# Substitutions in a minibinder against a plant kinase domain

The surface this binder covers is mostly helical, with a stretch of nonpolar side chains bordered by charged residues and loops. It belongs to a serine-threonine/tyrosine-protein kinase catalytic domain-containing protein from the fabids, and the 94-residue minibinder meets it mainly through its first and third helices. All structures here are computed, so every effect on binding is a prediction rather than a measurement.

Target sequence: MLKINAKSDVYSYGVVLLEIITRKRPVDPSFTDGQHVIQWVRGHLKSKKDPVEILDPKLQGYPDTQIQEMLQALGISLLCTSNWADDRPTMKDMMALLREI

Starting binder sequence: QESIEELYIKFLLKLRRVVRSVSTFDPNDPNSVESLIEPFEDLVSAAGEFVVAVDDDDDDDDDDDDDDDDDDFVIVMYRLINFLEKYLNLLFKN

Structure prediction before any mutation:
């Protein structure tokens, strides 16, 4: 157990979730100035654009319930990728968060 | 004889491989669909190996005083796999 660090693993899961729901690579060629997908997402939200625009374009037009699940996954990914490890979910927190999506 | 940590790293590598395949997935291209089968089977197999290793580590005396760490990792692995499967099913419908 000392060999597995839950907080760094949670961070990795956060990046995985972002890749899935945005269909962007962590450093995607479509991003300006080589920014990371985390920075791209947070910048989009700071500019007060609709968060649905962050999601995979192929999901646009889907029923609201499915979009809400993907937006919940986006929220989880932002928690997981907090700069401070103490702000990230524990694995028990992840169990509960992922159950709802 | 892989350690629990090595099996976990193996799971993460297989997960990254599937995520890459999903990012380029086109449900209208049969080659795209077929290219997901082996990566996804490998991912599920890696998770199963981790589960077996965690169970073997717990068999010495039922005292699971911090088993929420090992069991939590297992549950999170399968919930991530379930989320990925749900996501792929959405793509197939469009």
């Amino acid at each position: 157990m000392l060999k597995i660090n839950a907080k760094s693993d949670v961070y990795s899961y956060g990046v995985v979730l972002l890749e899935i729901i945005t269909r962007k690579r962590p450093v995607d060629p479509s991003f300006t100035d080589g920014q990371h997908v985390i920075q791209w997402v947070r910048g989009h939200l700071k500019s007060k654009k609709d968060p649905v625009e962050i999601l995979d374009p192929k999901l646009q037009g889907y029923p609201d319930t499915q979009i809400q699940e993907m937006l919940q996954a986006l929220g989880i990914s932002l928690l997981c990728t907090s700069n401070w490890a103490d702000d990230r979910p524990t694995m028990k927190d992840m169990m509960a968060l992922l159950r709802e999506i | 004889q892989e350690s629990i940590e090595e099996l976990y790293i193996k799971f993460l590598l297989k997960l990254r491989r599937v995520v890459r395949s999903v990012s380029t997935f086109d449900p209208n291209d049969p080659n795209s669909v077929e290219s997901l089968i082996e990566p996804f089977e490998d991912l599920v197999s890696a998770a199963g190996e981790f589960v077996v290793a965690v169970d073997d580590d717990d068999d010495d005396d039922d005292d699971d005083d911090d088993d929420d760490d090992d069991d939590d990792f297992v549950i999170v692995m399968y919930r991530l796999i379930n989320f990925l499967e749900k996501y792929l099913n959405l793509l197939f419908k469009n």

Each mutant is built from, and compared with, the parent sequence, meaning the best design so far. Substitutions are always in the binder.

Mutant 1 combines V19A in helix 1 with D72N in helix 3. V19 rests against target E19 and I20, and D72 against target K92 and M95. The way I read the prediction, the pair is a gain for binding, and both substitutions enter the parent sequence. A19 keeps only E19, while N72 trades K92 for M91. A neutral amide may suit these methionines better than a charge does, but this mutant cannot divide the credit.

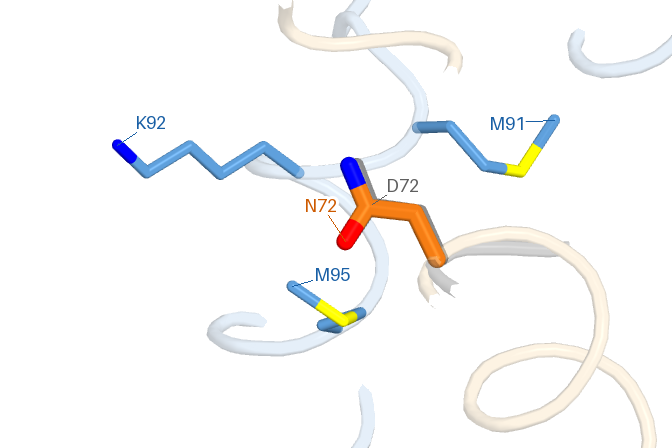
D72N beside target M91, K92 and M95, with the old side chain gray, the new one orange and target residues blue. The close-ups each come from a single predicted structure, whose polar contacts are dashed; the text follows the consensus of the predictions, so the two can differ.

Mutant 2 carries F11T in helix 1 and D62L in a loop. The old residues only graze target Y13 and M1, respectively. As a result of the pair, predicted affinity decreases. Neither new residue holds a steady target contact, and binder L15 and A19 lose touch with target Y13 and E19. Helix 1 may sit differently, though either substitution could be responsible.

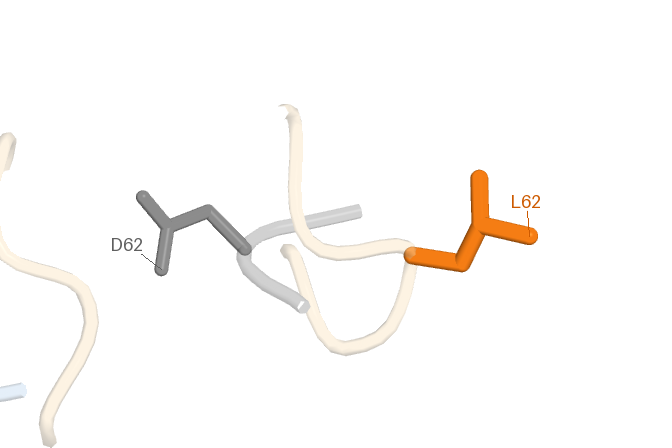
D62L, with the old binder laid onto the new pose and no target residue near enough to draw.

Mutant 3 is D55A, at a helix 2 position with no lasting target contact. Its computed effect on binding is essentially null, and the parent sequence stays. Alanine makes no steady contact either, so this charge probably matters little to the interface.

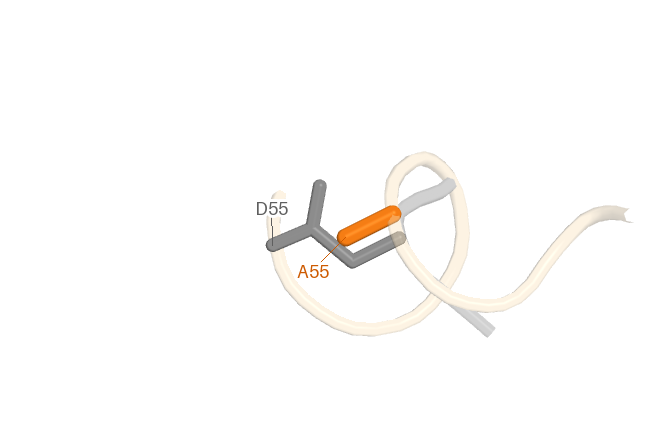
D55A, with no target residue close enough to show.

Mutant 4 pairs L15M with F83Y. L15 in helix 1 lies against target Y13 and V16, while F83 in helix 3 nestles among target L17, I21, M70, A73 and I101. This variant is predicted to be a far worse binder than the parent sequence. The model cannot place it reliably, so its contacts are unknown. Burying a hydroxyl in that nonpolar pocket could be costly, but L15M may also contribute.

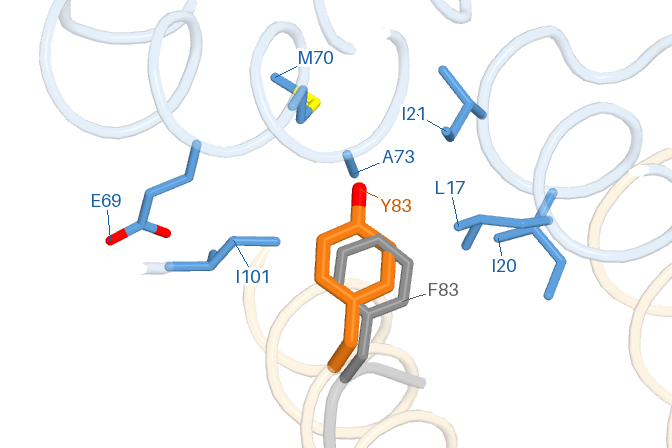
F83Y among target L17, I20, I21, E69, M70, A73 and I101.

Mutant 5 is N94R, at the binder's C-terminus, where asparagine brushes target Y62. Following this substitution, the modelled complex shows about the same binding, and N94 stays. Arginine finds no steady partner, which suggests that this end contributes little.

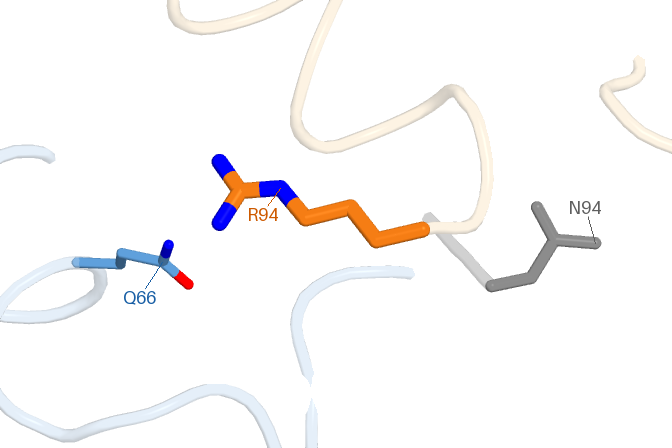
N94R near target Q66, with the old binder superimposed on the new pose.

Mutant 6 joins Y8F to L91F. Y8 in helix 1 touches target I4 and D9 and hydrogen-bonds to target Y13; L91 in helix 3 skims target R23, D56, K58 and L59. I read this pair as a large predicted loss for binding. No dependable pose emerges. Phenylalanine lacks the hydroxyl that position 8 uses for hydrogen bonding, although added bulk at 91 is another possible cause.

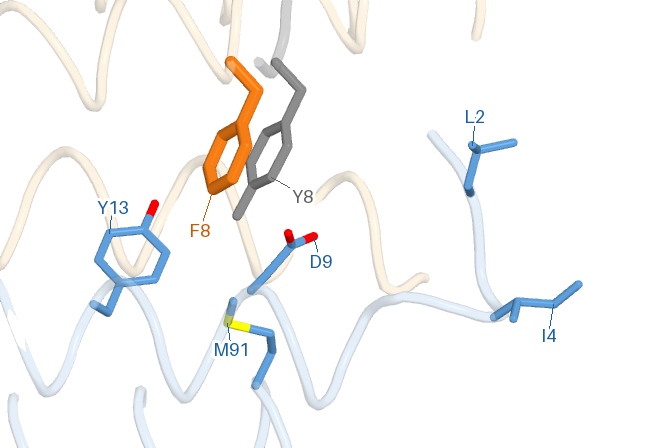
Y8F with target L2, I4, D9, Y13 and M91.

Mutant 7 introduces S23D and D68L. S23 in helix 1 sits against target R23, and D68 in helix 3 against target A6. With both substitutions, expected affinity falls sharply. The binder's placement becomes uncertain, leaving no contacts to explain why. A carboxylate at 23 might be repelled by nearby target E19, but its effect is not isolated.

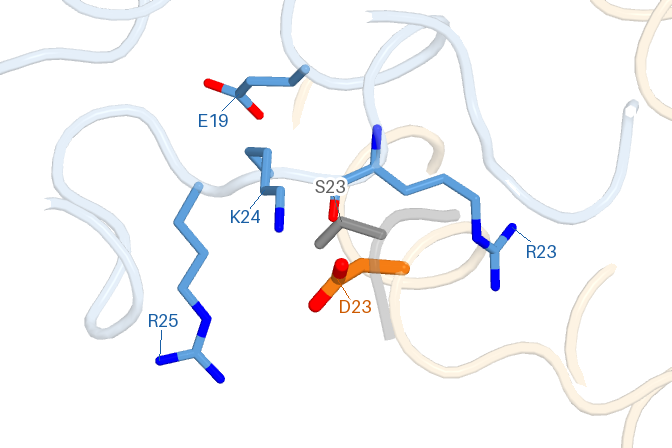
S23D beside target E19, R23, K24 and R25.

Mutant 8 alters neighbors in helix 1 with F11H and L12I. F11 barely reaches target Y13, whereas L12 leans on it. The computed effect on binding is strongly unfavorable, and the complex has no trustworthy arrangement. Isoleucine branches close to the backbone and may fit this helix poorly, or the more polar histidine may disturb it.

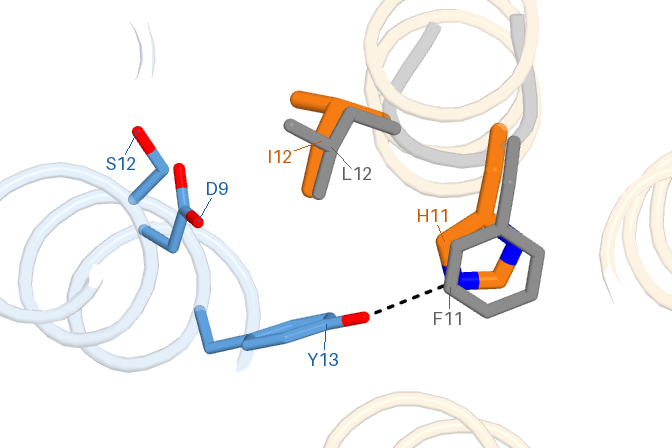
L12I and F11H near target D9, S12 and Y13.

Mutant 9 is L12N alone, replacing the leucine that leans on target Y13. This variant is predicted to bind the target better than the parent sequence, and it becomes the new parent. N12 keeps the contact and adds a hydrogen bond to Y13, while binder Y8 shifts its own hydrogen bond from Y13 to target D9. A small, neutral amide seems well suited to this polar spot.

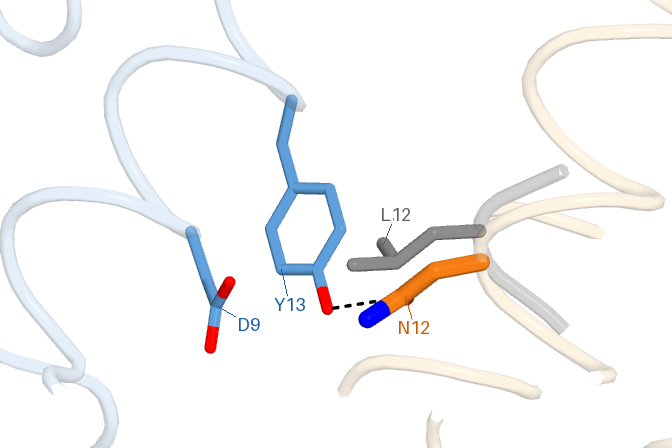
L12N with target D9 and Y13.

Mutant 10 reverses a charge in helix 3 with R79D. R79 hydrogen-bonds to the backbone of target M95 and lies along target L98 and R99. Following the substitution, the complex shows impaired predicted binding. D79 retains only L98. Arginine's reach and hydrogen bond apparently matter more than any repulsion from R99.

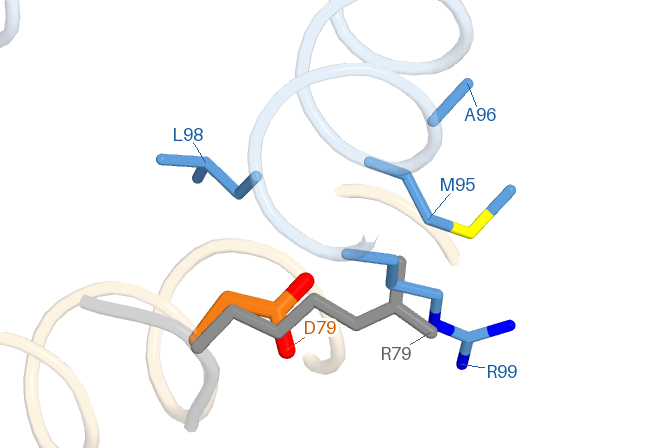
R79D beside target M95, A96, L98 and R99.

Mutant 11 is L15V, shortening the helix 1 residue that spans target Y13 and V16. As I see it, the prediction is a large loss for binding. Valine still meets V16 but no longer reaches Y13, and binder V22 loses target I20. Leucine's length and shape probably help seat the helix.

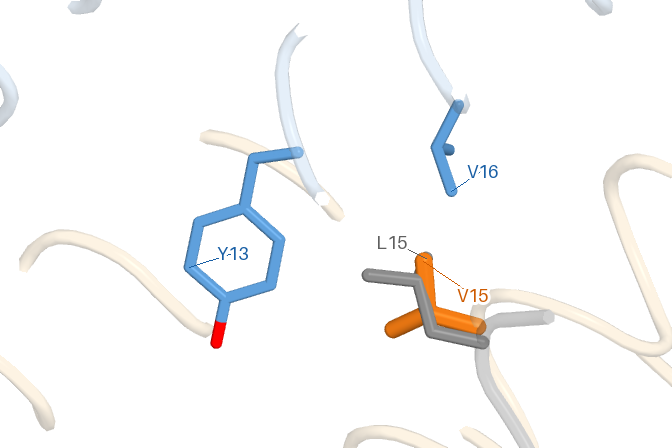
L15V with target Y13 and V16.

Mutant 12 enlarges two residues through A19Y and V76L. A19 touches target V16 and E19, and V76 in helix 3 fits against target M91, M94 and M95. As a result of the pair, computed affinity drops steeply. The model settles on no reliable pose. Crowding at either site is plausible, but the two cannot be separated.

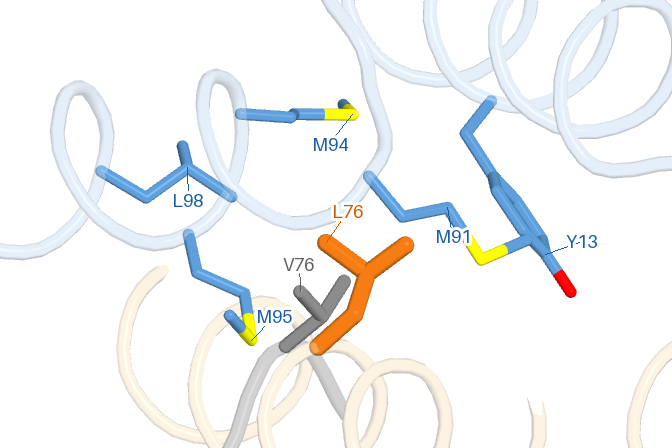
V76L among target Y13, M91, M94, M95 and L98.

Mutant 13 is A19V, restoring the starting residue where alanine meets target V16 and E19. The predicted effect on binding is unfavorable, so alanine stays. Valine adds target I20, yet binder V22 loses I20 and binder S23 loses target K24 and R25. Despite some new polar contacts elsewhere, the extra bulk seems to shift helix 1 into a poorer fit.

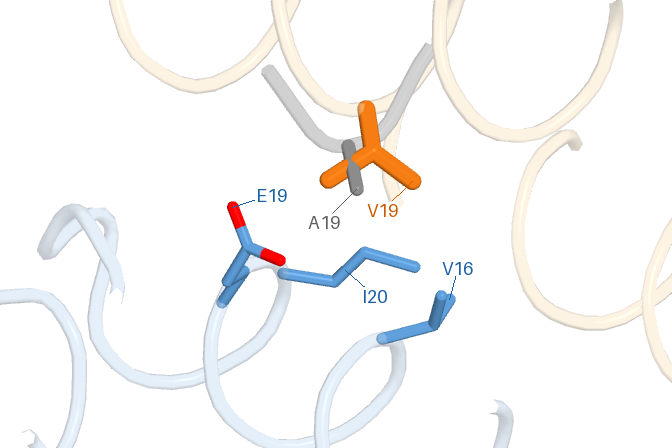
A19V with target V16, E19 and I20.

Mutant 14 places E5Y and T24D toward opposite ends of helix 1. E5 grazes target L2 and I4, and T24 touches target R25. This variant is expected to be about as good a binder as the parent sequence, and neither substitution is kept. Y5 settles against L2 and D24 forms a salt bridge with R25, but binder S23 loses target K24 and R25. Gains and losses may cancel.

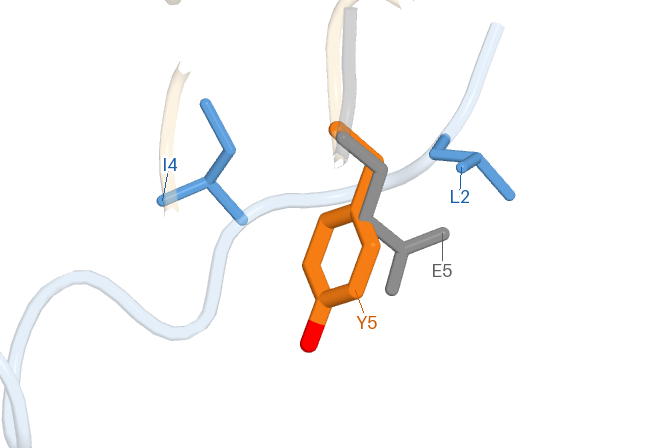
E5Y near target L2 and I4.

Mutant 15 combines N12D with F50Y. N12 touches and hydrogen-bonds to target Y13, while F50 in helix 2 contacts target L2. Following these substitutions, the complex shows greatly impaired modelled binding, with no credible pose. Aspartate would put a negative charge near target D9 and remove a hydrogen-bond donor, though F50Y could share the blame.

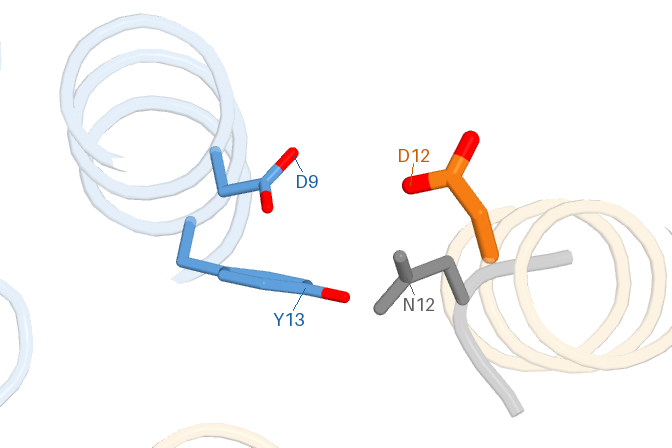
N12D beside target D9 and Y13.

Mutant 16 is N94D, at the terminal asparagine, which in the current parent sequence hydrogen-bonds to target Y62. To my eye, the prediction makes it a non-event for binding, and it is not carried forward. D94 forms a salt bridge with target K58 instead, and one polar contact is probably worth about as much as the other.

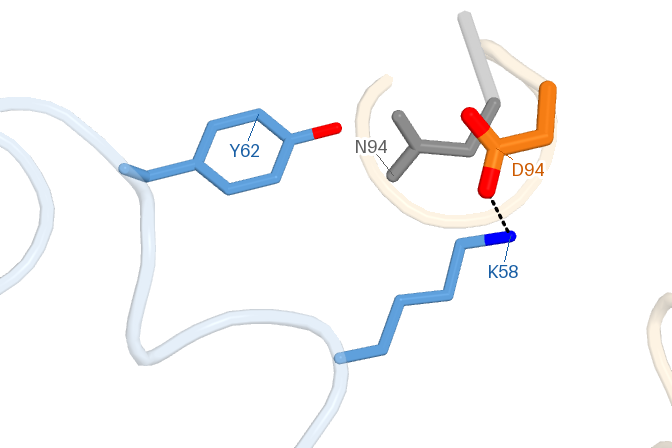
N94D with target K58 and Y62.

Mutant 17 couples E5R with F83L. E5 lightly touches target L2 and I4, and F83 fills the pocket of target L17, I21, M70, A73 and I101. As a result of the pair, predicted affinity decreases greatly. R5 only brushes L2, while L83 keeps M70 and A73 but loses the rest. An underfilled pocket is the likelier cause, although F83L is not tested alone.

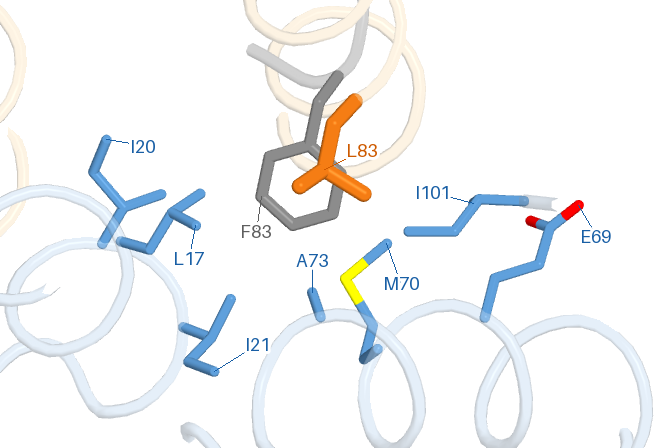
F83L among target L17, I20, I21, E69, M70, A73 and I101.

Mutant 18 carries F25Y and Y87L. F25, in the loop after helix 1, lies against target R23; Y87 in helix 3 touches target I20 and L59 and hydrogen-bonds to target D56. The computed effect on binding is favorable, and both join the parent sequence. Y25 keeps R23, while L87 gives up the hydrogen bond and adds target I21. Leucine may fit this aliphatic patch better, but neither substitution can claim the gain alone.

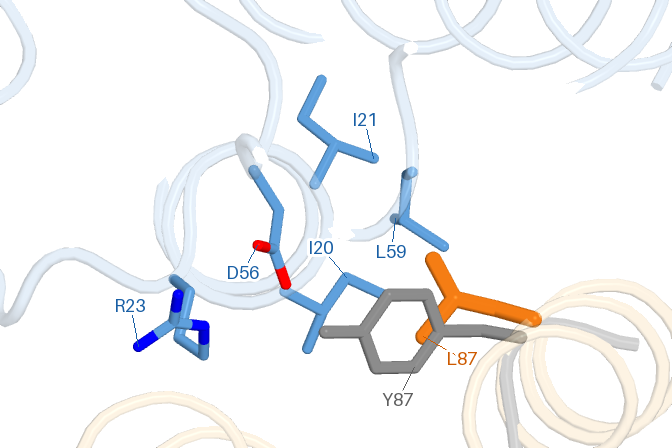
Y87L with target I20, I21, R23, D56 and L59.

Mutant 19 is T24D by itself, where threonine touches target R25. This variant is predicted to bind far worse than the parent sequence. The salt bridge with R25 forms again, but hydrogen bonds from binder Y8 to target Y13 and from binder S23 to target E19 disappear. The contrast with mutant 14 may reflect the absence of E5Y or the new residues at 25 and 87.

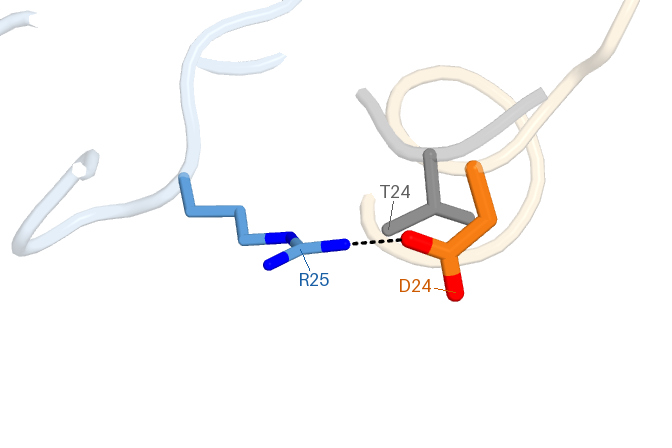
T24D beside target R25.

The best design overall is mutant 18, which carries L12N, V19A, F25Y, D72N and Y87L. It is predicted to bind far better than the starting design, with a confidently modelled interface.

Final binder sequence: QESIEELYIKFNLKLRRVARSVSTYDPNDPNSVESLIEPFEDLVSAAGEFVVAVDDDDDDDDDDDDDDDDDNFVIVMYRLINFLEKLLNLLFKN

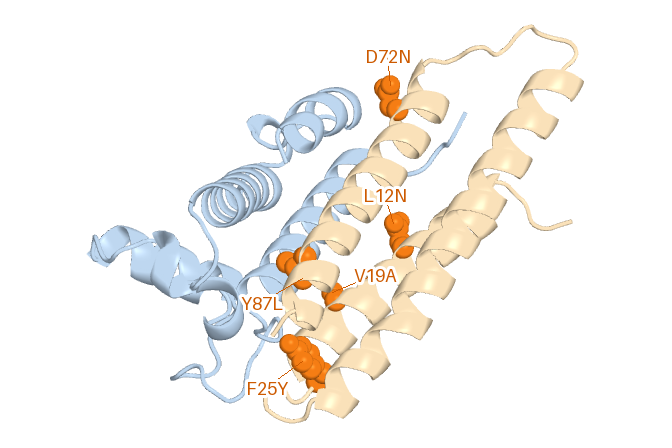
The final complex, with the target pale blue, the binder pale orange and side chains that differ from the start as orange spheres.

Against this target, the predictions favor a closely fitted nonpolar core with mostly neutral polar residues beside it. In helix 1, they favor asparagine at 12 to hydrogen-bond with target Y13, leucine at 15 to span target Y13 and V16, and a small alanine at 19. In helix 3, they favor arginine at 79 to reach the backbone of target M95.

With less certainty, because these positions change only in pairs, they favor tyrosine at 8 near target D9 and Y13, asparagine at 72 and valine at 76 against the target's methionines, phenylalanine in the pocket at 83, and leucine at 87 against target I20, I21 and L59, accompanied by tyrosine at 25.

The predictions discourage shortening residue 15, enlarging residue 19, replacing the phenylalanine at 83, and placing aspartate at 79 or, in the final design, at 24. Positions 55 and 94 tolerate the changes tried, and a new salt bridge is no assurance of better predicted binding.